# Reshaping a nanobody against a Treponema monooxygenase

The target is the antibiotic biosynthesis monooxygenase from Treponema sp.

Target sequence: MYVQVKYTLKSGCRDDFYQRFRDNNIREMSSTEPGNIEFEIYMPHDRGNEICIFEKWETLEDQEKHTQTLHYAILCELKAKYAKKVEEKKYWLTDFEDAETEDFSLR

Starting nanobody, numbered sequentially rather than by an antibody scheme: QVQLVESGGGLVQAGGSLRLSCAASGITISRYFMAWYRQDPGKQRALVARILTGGNTFYDDSVKGRFTISRDNAKNTVHLQMNSLKPEDTAVYYCNALSPVTADEYWGQGTQVTVSS

Structure prediction before any mutation:
């Protein structure tokens, strides 16, 4: 299960948002939860008021348990304080089969 | 439209107990993270206790074992049972509601708790 969250922040707030995100260990705490595959934060280089969080979870239940953690509640507080707009999209992903896998090992 | 109304504050001697109540209207508290914050003069509001939508609770270390947050979804109220009160617990206590879905946040007006020696 894939979750994409785009934050449009109040002007000039991205550095403070990120500092508080780091100080509360939100990425580390989230990435060590059972069923987390990926939890990454991205700050677009040329859009200084935007943040994107990308999450990948083994199951819907794992993501639901994530929403019941203290670090999730802290992230919601950061949203309430700094964000003008928050857009969340959730996807079920199927791996794309790569037919061009090549093995160059000695025969 | 959304109101959080605190009650149950007052003056109490050290070692005593108080029960704070927060009556909510305009929201269904079962859909919100509910919390109690305190504010000391000249300081920012600090988290005291939080209860999440799934029932998990979190407490500041200074109150752990003495305070208990709970909610009654049928009455749409949140409570803070404050036991073994100390003079350092003196503060204005605020009820807080935070939506995990919309990030909407609501605050009460606060209730004063004063603990005398």
């Amino acid at each position: 299960m894939y979750v994409q969250v785009k934050y449009t922040l109040k002007s000039g707030c991205r550095d403070d948002f990120y500092q508080r995100f780091r100080d509360n260990n939100i990425r580390e705490m989230s990435s060590t939860e059972p069923g987390n595959i990926e939890f990454e934060i991205y700050m677009p280089h040329d859009r200084g008021n935007e943040i994107c969080i990308f999450e990948k979870w083994e199951t819907l239940e794992d993501q639901e348990k994530h929403t019941q953690t203290l670090h999730y509640a802290i992230l919601c507080e950061l949203k309430a304080k700094y964000a003008k707009k928050v857009e969340e999209k959730k996807y079920w992903l199927t791996d794309f089969e790569d037919a061009e896998t090549e093995d160059f090992s000695l025969r | 439209q959304v109101q959080l109304v605190e009650s149950g504050g007052g003056l109490v001697q050290a070692g005593g107990s108080l029960r704070l109540s927060c009556a909510a209207s305009g929201i269904t508290i079962s859909r919100y993270f509910m919390a109690w914050y305190r504010q000391d003069p000249g300081k920012q509001r600090a988290l005291v206790a939080r209860i999440l939508t799934g029932g998990n609770t979190f407490y500041d270390d200074s109150v752990k074992g003495r305070f208990t947050i709970s909610r009654d979804n049928a009455k749409n109220t949140v409570h803070l049972q404050m036991n073994s009160l100390k003079p350092e617990d003196t503060a204005v206590y605020y009820c807080n509601a935070l939506s995990p879905v919309t990030a909407d946040e609501y605050w009460g007006q606060g209730t004063q708790v004063t603990v005398s020696s």

All structures and binding outcomes here are computed predictions, and none has been measured in an experiment.

## The edges of CDR1 and CDR3

The first candidate, Thr28→Asp/Val101→Ser, is predicted to bind more tightly than the starting nanobody. Neither position 28 in CDR1 nor position 101 in CDR3 keeps a steady contact with the target, before or after, so the contacts do not explain the gain. Both swaps make the binder more polar, and both are carried forward in what becomes the working design.

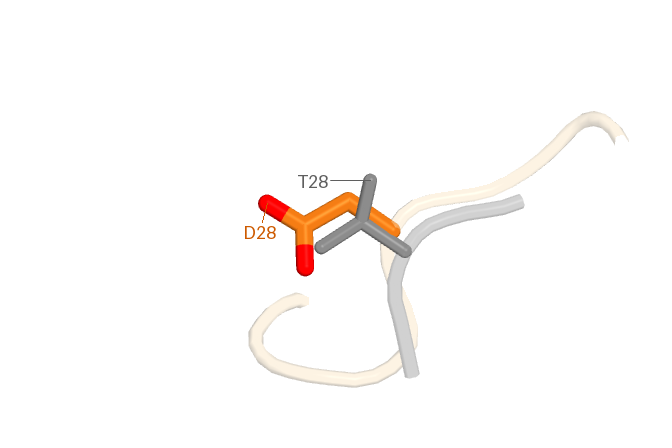
Thr28→Asp is shown with the old side chain in gray and the new one in orange; target residues, blue in these close-ups, are too distant to appear here. Each close-up shows one of several predicted models, with close polar atoms joined by dashes; some don't hold up in repeat predictions, and the text doesn't count them.

## The loops along the target's helices

With Leu52→His/Phe58→Leu/Pro100→Arg/Ala103→Leu, the nanobody is expected to be a much weaker binder. In the working design, CDR2's Leu52 rests against target Gln68 and Thr69, while its Phe58 covers target Thr69 and Leu70. In CDR3, Pro100 grazes target Tyr72, Cys76 and Lys79, and Ala103 lies against target Lys79 and Ala80. The candidate cannot be placed reliably on the target, so its contacts are unknown and no single swap can be blamed. None is kept.

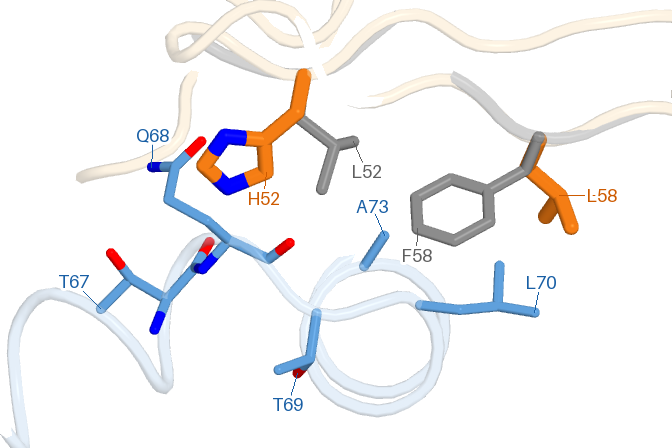
Leu52→His/Phe58→Leu is overlaid on the earlier design's pose, near target Gln68, Thr69 and Leu70.

Leu52→Thr/Gly54→Tyr, both in CDR2, is predicted to weaken binding. The threonine touches target Gln68 and hydrogen bonds to it, but loses leucine's contact with target Thr69. The tyrosine keeps glycine's backbone hydrogen bond to Gln68 and also leans against that residue, while binder Arg50 gains contact with target Ala73. New contacts need not add up to a better interface, and these may fail to repay the loss of leucine's larger nonpolar surface. The working design stays as it is.

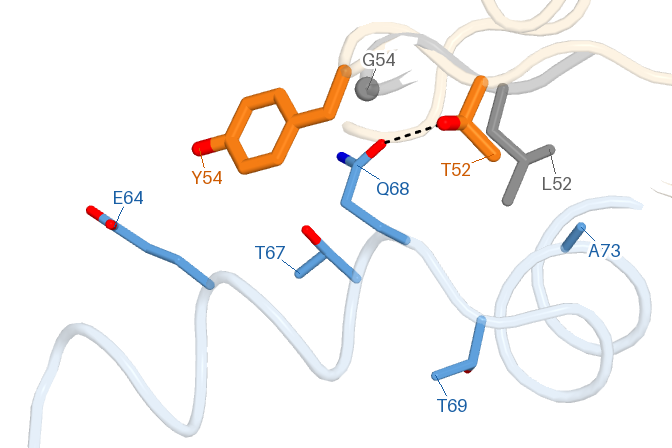
Leu52→Thr/Gly54→Tyr appears with target Glu64, Gln68 and Thr69.

## CDR1 and CDR3, from rim to center

Asp28→Thr/Ser101→Asn is predicted to leave binding about the same. Again, neither binder position has a lasting contact with the target. Since threonine returns at no evident cost, the earlier gain may owe more to a polar residue replacing Val101 than to Asp28, although paired swaps cannot settle this. The working design retains Asp28 and Ser101.

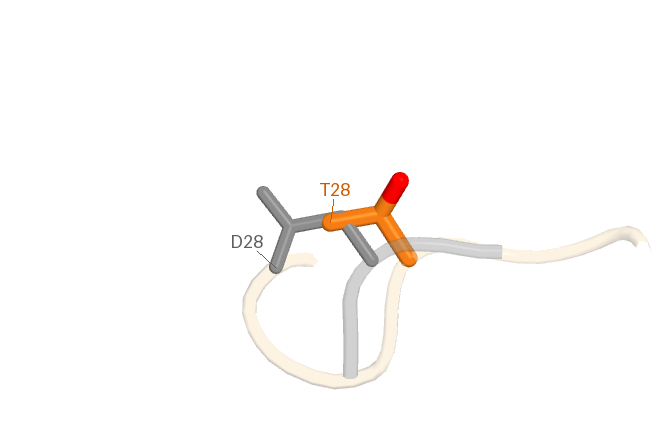
Asp28→Thr is shown with no target residue near enough to draw.

The candidate Phe33→Leu/Pro100→Ser is predicted to bind better. In CDR1, the phenylalanine lies against target Tyr72 and Ala73, whereas the leucine meets Ala73 and Cys76. In CDR3, proline's glancing contacts give way to a serine that sits against target Tyr72 and forms backbone hydrogen bonds with it and with target Lys79. Binder Ala103 also shifts from target Lys79 to Ala83. Removing the proline ring may let the loop settle differently, though either swap could be responsible. This becomes the working design.

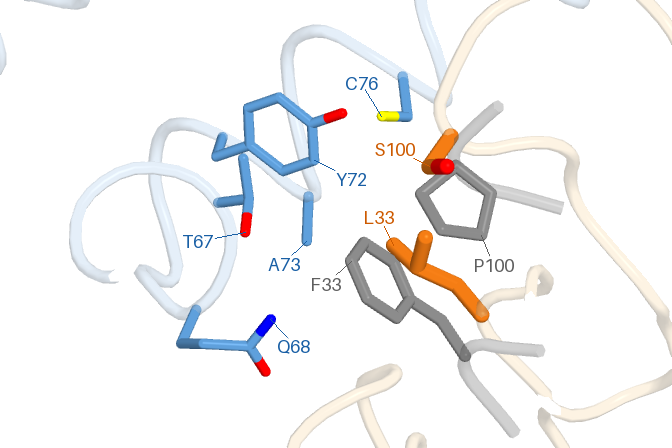
Phe33→Leu/Pro100→Ser is drawn beside target Tyr72, Ala73 and Cys76.

## Across the site, from target Glu64 to Lys85

Leu33→Phe/Gly54→Arg/Ser100→Pro/Ala103→Val is predicted to strengthen binding. Binder Phe33 returns to target Tyr72 and Ala73. Binder Pro100 gives up serine's contacts with Tyr72 but keeps a backbone hydrogen bond to target Lys79. In CDR2, Arg54 preserves the backbone hydrogen bond to target Gln68, lies along that residue and forms a salt bridge with target Glu64. In CDR3, where alanine reaches only target Ala83, Val103 extends to Lys84 and Lys85 on the adjoining strand. Binder Arg50 loses some packing against target Glu77, though the two are still joined by a salt bridge.

The swaps at 33 and 100 undo the previous step, yet this candidate is predicted to surpass the earlier design that also has Phe33 and Pro100. That points to Arg54 and Val103 as a useful pair, plausibly because they extend the interface at both ends, one through charge and the other through nonpolar bulk. All four swaps enter the working design.

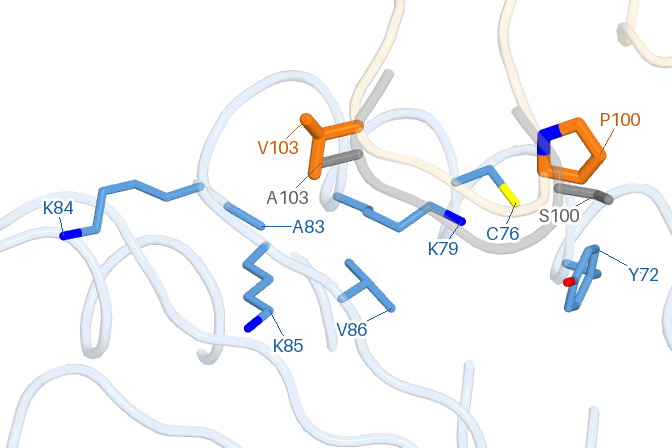
Ala103→Val/Ser100→Pro is shown with target Tyr72, Lys79, Ala83, Lys84 and Lys85.

## The surfaces around target Leu70 and Cys76

Phe58→Asn/Ser99→Ala is expected to hurt binding badly. Binder Phe58 spans target Thr69 and Leu70, but the smaller, polar asparagine reaches only Leu70. In CDR3, Ser99 just brushes target Cys76 and Lys79, and alanine brushes Lys79 alone. New contacts from binder Phe33 to target Cys76 and from binder Arg50 to target Ala73 do not compensate. The missing aromatic ring seems the likelier cause, and the candidate is set aside.

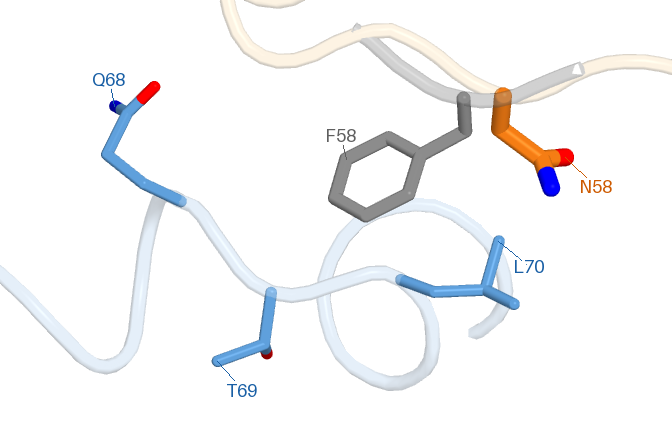
Phe58→Asn is seen next to target Gln68, Thr69 and Leu70.

A nanobody carrying Arg54→Lys/Leu98→Asp is predicted to bind far more weakly. Lysine keeps the positive charge and the contacts with target Gln68, yet loses the salt bridge to target Glu64, perhaps because it lacks arginine's reach and broad charged tip. CDR3's Leu98 nestles against target Cys76 and Glu77, while aspartate only skims these and Ala80. It also brings a negative charge near Glu77, which may repel it. Binder Phe33 gains contact with Cys76, but neither swap is adopted.

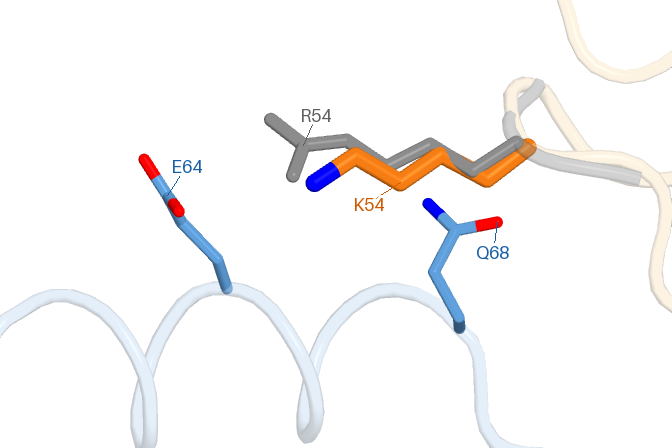
Arg54→Lys is shown with target Glu64 and Gln68.

For Phe33→Gly/Phe58→Arg, the prediction is much worse binding. The swaps remove the binder ring that covers target Tyr72 and Ala73 along with the one that covers target Thr69 and Leu70. Glycine has no side chain to fill the space, and arginine brings a charge to a partly nonpolar patch. This reasoning rests on the old contacts, because no dependable bound arrangement emerges. Both phenylalanines stay.

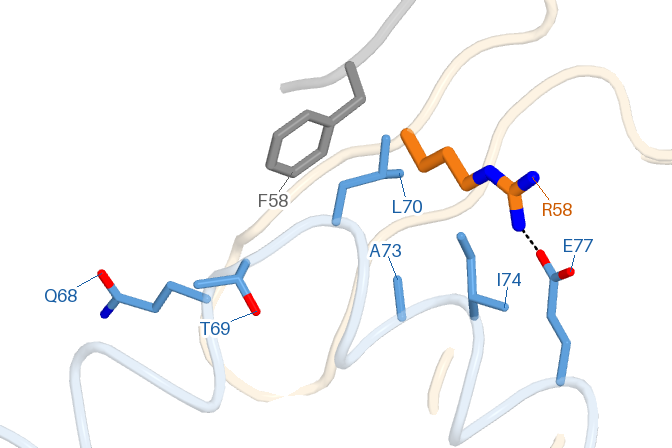
Phe58→Arg appears among target Thr69, Leu70, Ala73, Ile74 and Glu77.

Leu52→Tyr/Phe58→Tyr is expected to give a far weaker binder. Binder Tyr52 keeps leucine's contacts with target Gln68 and Thr69, reaches Ala73 and hydrogen bonds to the target backbone at Thr69 and Leu70. Binder Arg50 also meets Ala73. However, binder Tyr58 retains Leu70 without Thr69, and binder Asn56 loses its hydrogen bond to the backbone of Gln68. The added bulk may push neighboring CDR2 residues out of position. The working design is unchanged.

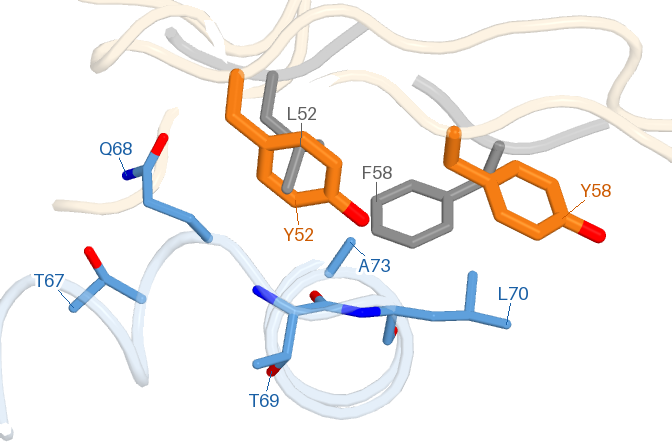
Leu52→Tyr/Phe58→Tyr is drawn with target Gln68, Thr69, Leu70 and Ala73.

## CDR3 and its partners in CDR2

Pro100→Gln/Thr102→Trp is predicted to weaken binding sharply. In the working design, Pro100 makes a backbone hydrogen bond to target Lys79, which binder Thr102 only grazes. The candidate's position on the target is uncertain. Serine is acceptable at 100 in an earlier candidate, so losing proline is an incomplete explanation, and the larger side chains may simply not fit. The swaps are dropped.

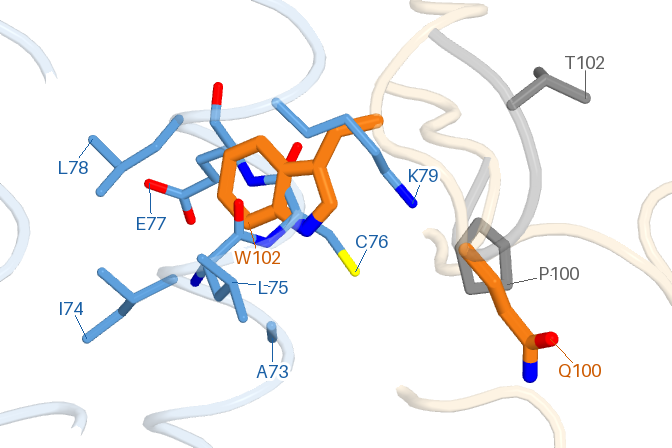
Thr102→Trp/Pro100→Gln is superimposed on the earlier design's pose, near target Cys76, Glu77 and Lys79.

Much weaker binding is also predicted for Leu52→Ala/Leu98→Lys. Alanine cuts back the binder side chain that meets target Gln68 and Thr69, and lysine replaces the one lying on target Cys76 and Glu77. A lysine might look like a natural partner for that glutamate, but there is no trustworthy model of the complex to support such a pairing. Lost nonpolar packing is a plausible cause, and both leucines remain.

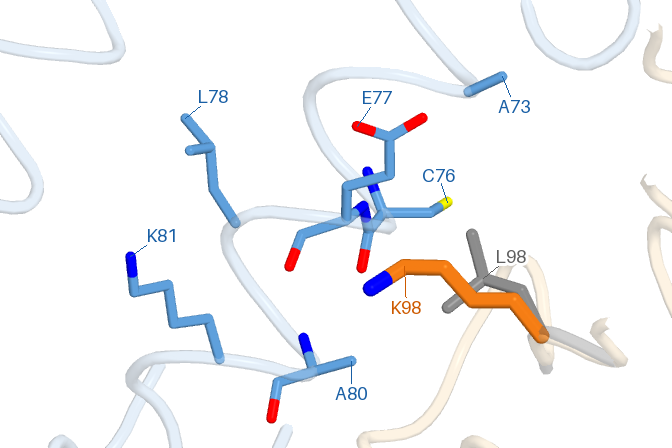
Leu98→Lys is placed on the earlier design's pose, beside target Cys76, Glu77 and Ala80.

Phe58→Leu/Ser99→Gly is expected to hurt considerably. Like asparagine, leucine at binder position 58 holds on to target Leu70 and loses Thr69, which suggests that being hydrophobic is not enough here. Binder Gly99 loses serine's light touch on target Cys76 and Lys79, and binder Val103 slips off target Lys85, possibly because glycine loosens CDR3. The candidate is not kept.

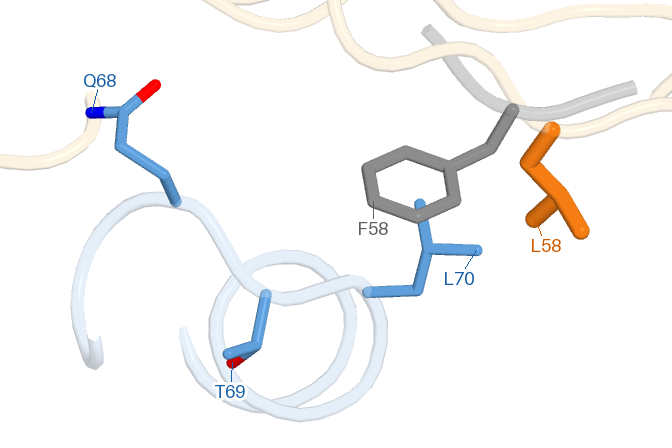
Phe58→Leu is shown against target Gln68, Thr69 and Leu70.

## Around target Gln68 and along to Glu77

The candidate Thr53→His/Arg54→Lys is predicted to bind far worse. Binder Thr53 hydrogen bonds to target Gln68, whereas histidine makes only faint contact with target Thr67. Binder Lys54 still lies against Gln68 but has neither arginine's backbone hydrogen bond to it nor the salt bridge to target Glu64. Added packing of binder Phe33 with target Cys76, and of binder Arg50 with target Glu77, apparently cannot replace these polar links. Thr53 and Arg54 stay.

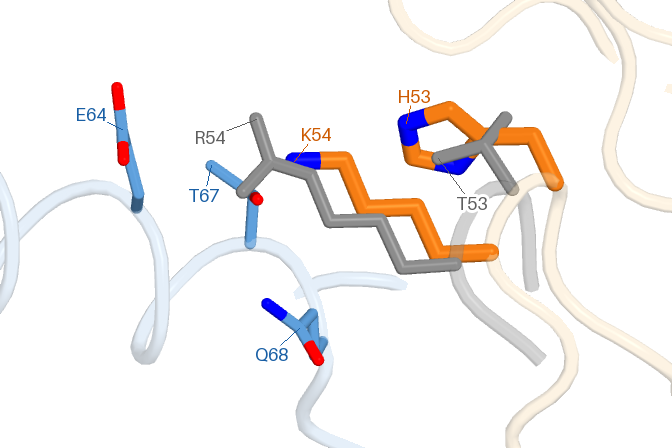
Arg54→Lys/Thr53→His appears beside target Glu64, Thr67 and Gln68.

Arg54→Gly/Phe58→Asn is expected to make a much weaker binder. The glycine maintains the backbone hydrogen bond to target Gln68, which needs no side chain, but gives up the packing there and the salt bridge with target Glu64. The asparagine again touches target Leu70 and misses Thr69. Although binder Arg50 regains packing with target Glu77, CDR2 seems to lose too much of its hold, and the working design stands.

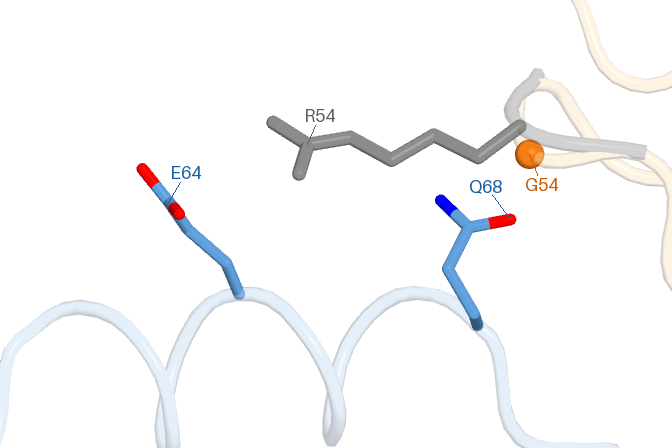
Arg54→Gly is drawn with target Glu64 and Gln68.

With Leu52→Lys/Leu98→Asn, binding is predicted to weaken greatly. A charged side chain replaces the binder leucine at target Gln68 and Thr69, and a polar amide replaces the one at target Cys76 and Glu77. The complex is too uncertain for new contacts to be read. Even polar target residues have carbon-rich surfaces, which leucine may cover better than these replacements can. Neither swap is carried forward.

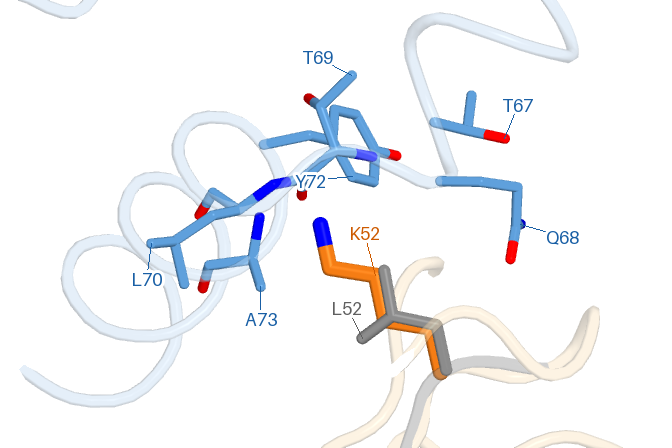
Leu52→Lys is overlaid on the earlier design's pose, near target Gln68, Thr69 and Ala73.

Leu52→Gly/Asn56→Gly is predicted to bind much more weakly. The swaps strip CDR2 of the side chain resting on target Gln68 and Thr69, and of the asparagine that hydrogen bonds to the backbone of Gln68. No clear placement on the target results. The glycines may both reduce the contact surface and make the loop too flexible, and they are discarded.

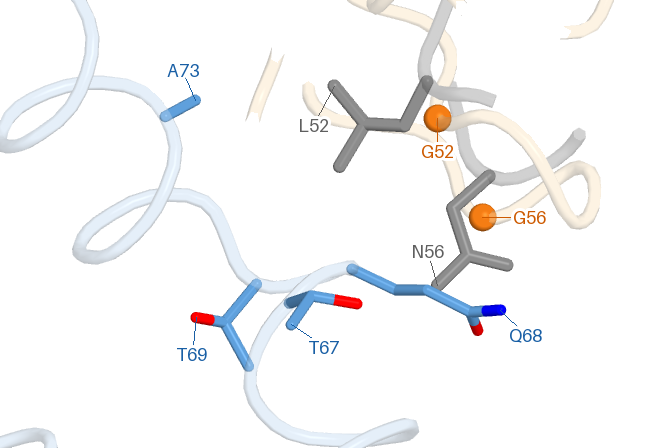
Leu52→Gly/Asn56→Gly is shown with target Thr67, Gln68, Thr69 and Ala73.

Arg54→Gly/Leu98→Phe is expected to hurt binding severely. Glycine cannot form the salt bridge to target Glu64, and phenylalanine, though nonpolar, may be too bulky for leucine's place against target Cys76 and Glu77. The candidate has no reliable bound structure, and the two effects cannot be separated. The working design keeps Arg54 and Leu98.

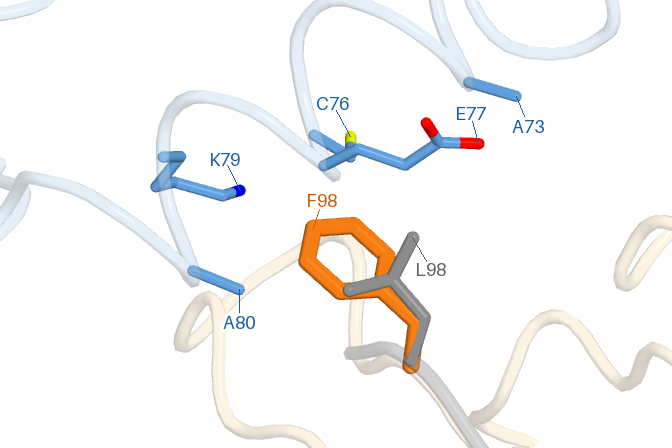
Leu98→Phe is set onto the earlier design's pose, beside target Cys76, Glu77 and Ala80.

## The whole interface

The best design overall carries Thr28→Asp/Gly54→Arg/Val101→Ser/Ala103→Val relative to the starting nanobody. It is predicted to bind far more tightly than the start, and its interface is modelled with confidence.

Final sequence: QVQLVESGGGLVQAGGSLRLSCAASGIDISRYFMAWYRQDPGKQRALVARILTRGNTFYDDSVKGRFTISRDNAKNTVHLQMNSLKPEDTAVYYCNALSPSTVDEYWGQGTQVTVSS

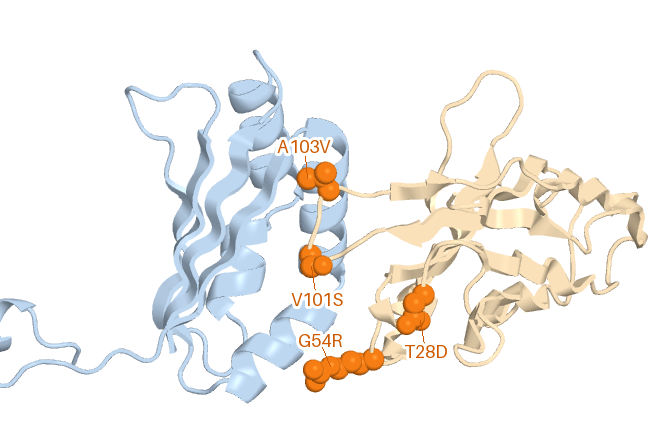
The final complex is shown with the target in pale blue, the binder in pale orange and the side chains that differ from the start as orange spheres.

The predictions favor a binder with closely fitted nonpolar side chains at its center: Leu52 against target Gln68 and Thr69, Phe58 across target Thr69 and Leu70, and Leu98 against target Cys76 and Glu77. Every candidate that alters one of these is predicted to bind worse, although each also carries another swap. Binder Phe33 and Pro100 appear more adaptable, since leucine and serine together also do well there.

Around that center, the favored design holds target Gln68 through hydrogen bonds from binder Thr53, Arg54 and Asn56. It extends outward with arginine at 54, which reaches target Glu64 where lysine does not, and with a compact, branched valine at 103 against target Ala83, Lys84 and Lys85. A small polar residue seems to suit binder position 101. Binder Arg50 pairs with target Glu77 and binder Glu105 rests on target Ala80, but neither is varied, so their importance is untested.

The predictions argue against shrinking, enlarging or adding charge to binder positions 52, 58 and 98, against trading contact side chains for glycine, and against crowding positions 100 and 102 with large residues. They favor preserving the central fit while adding contacts at its edges.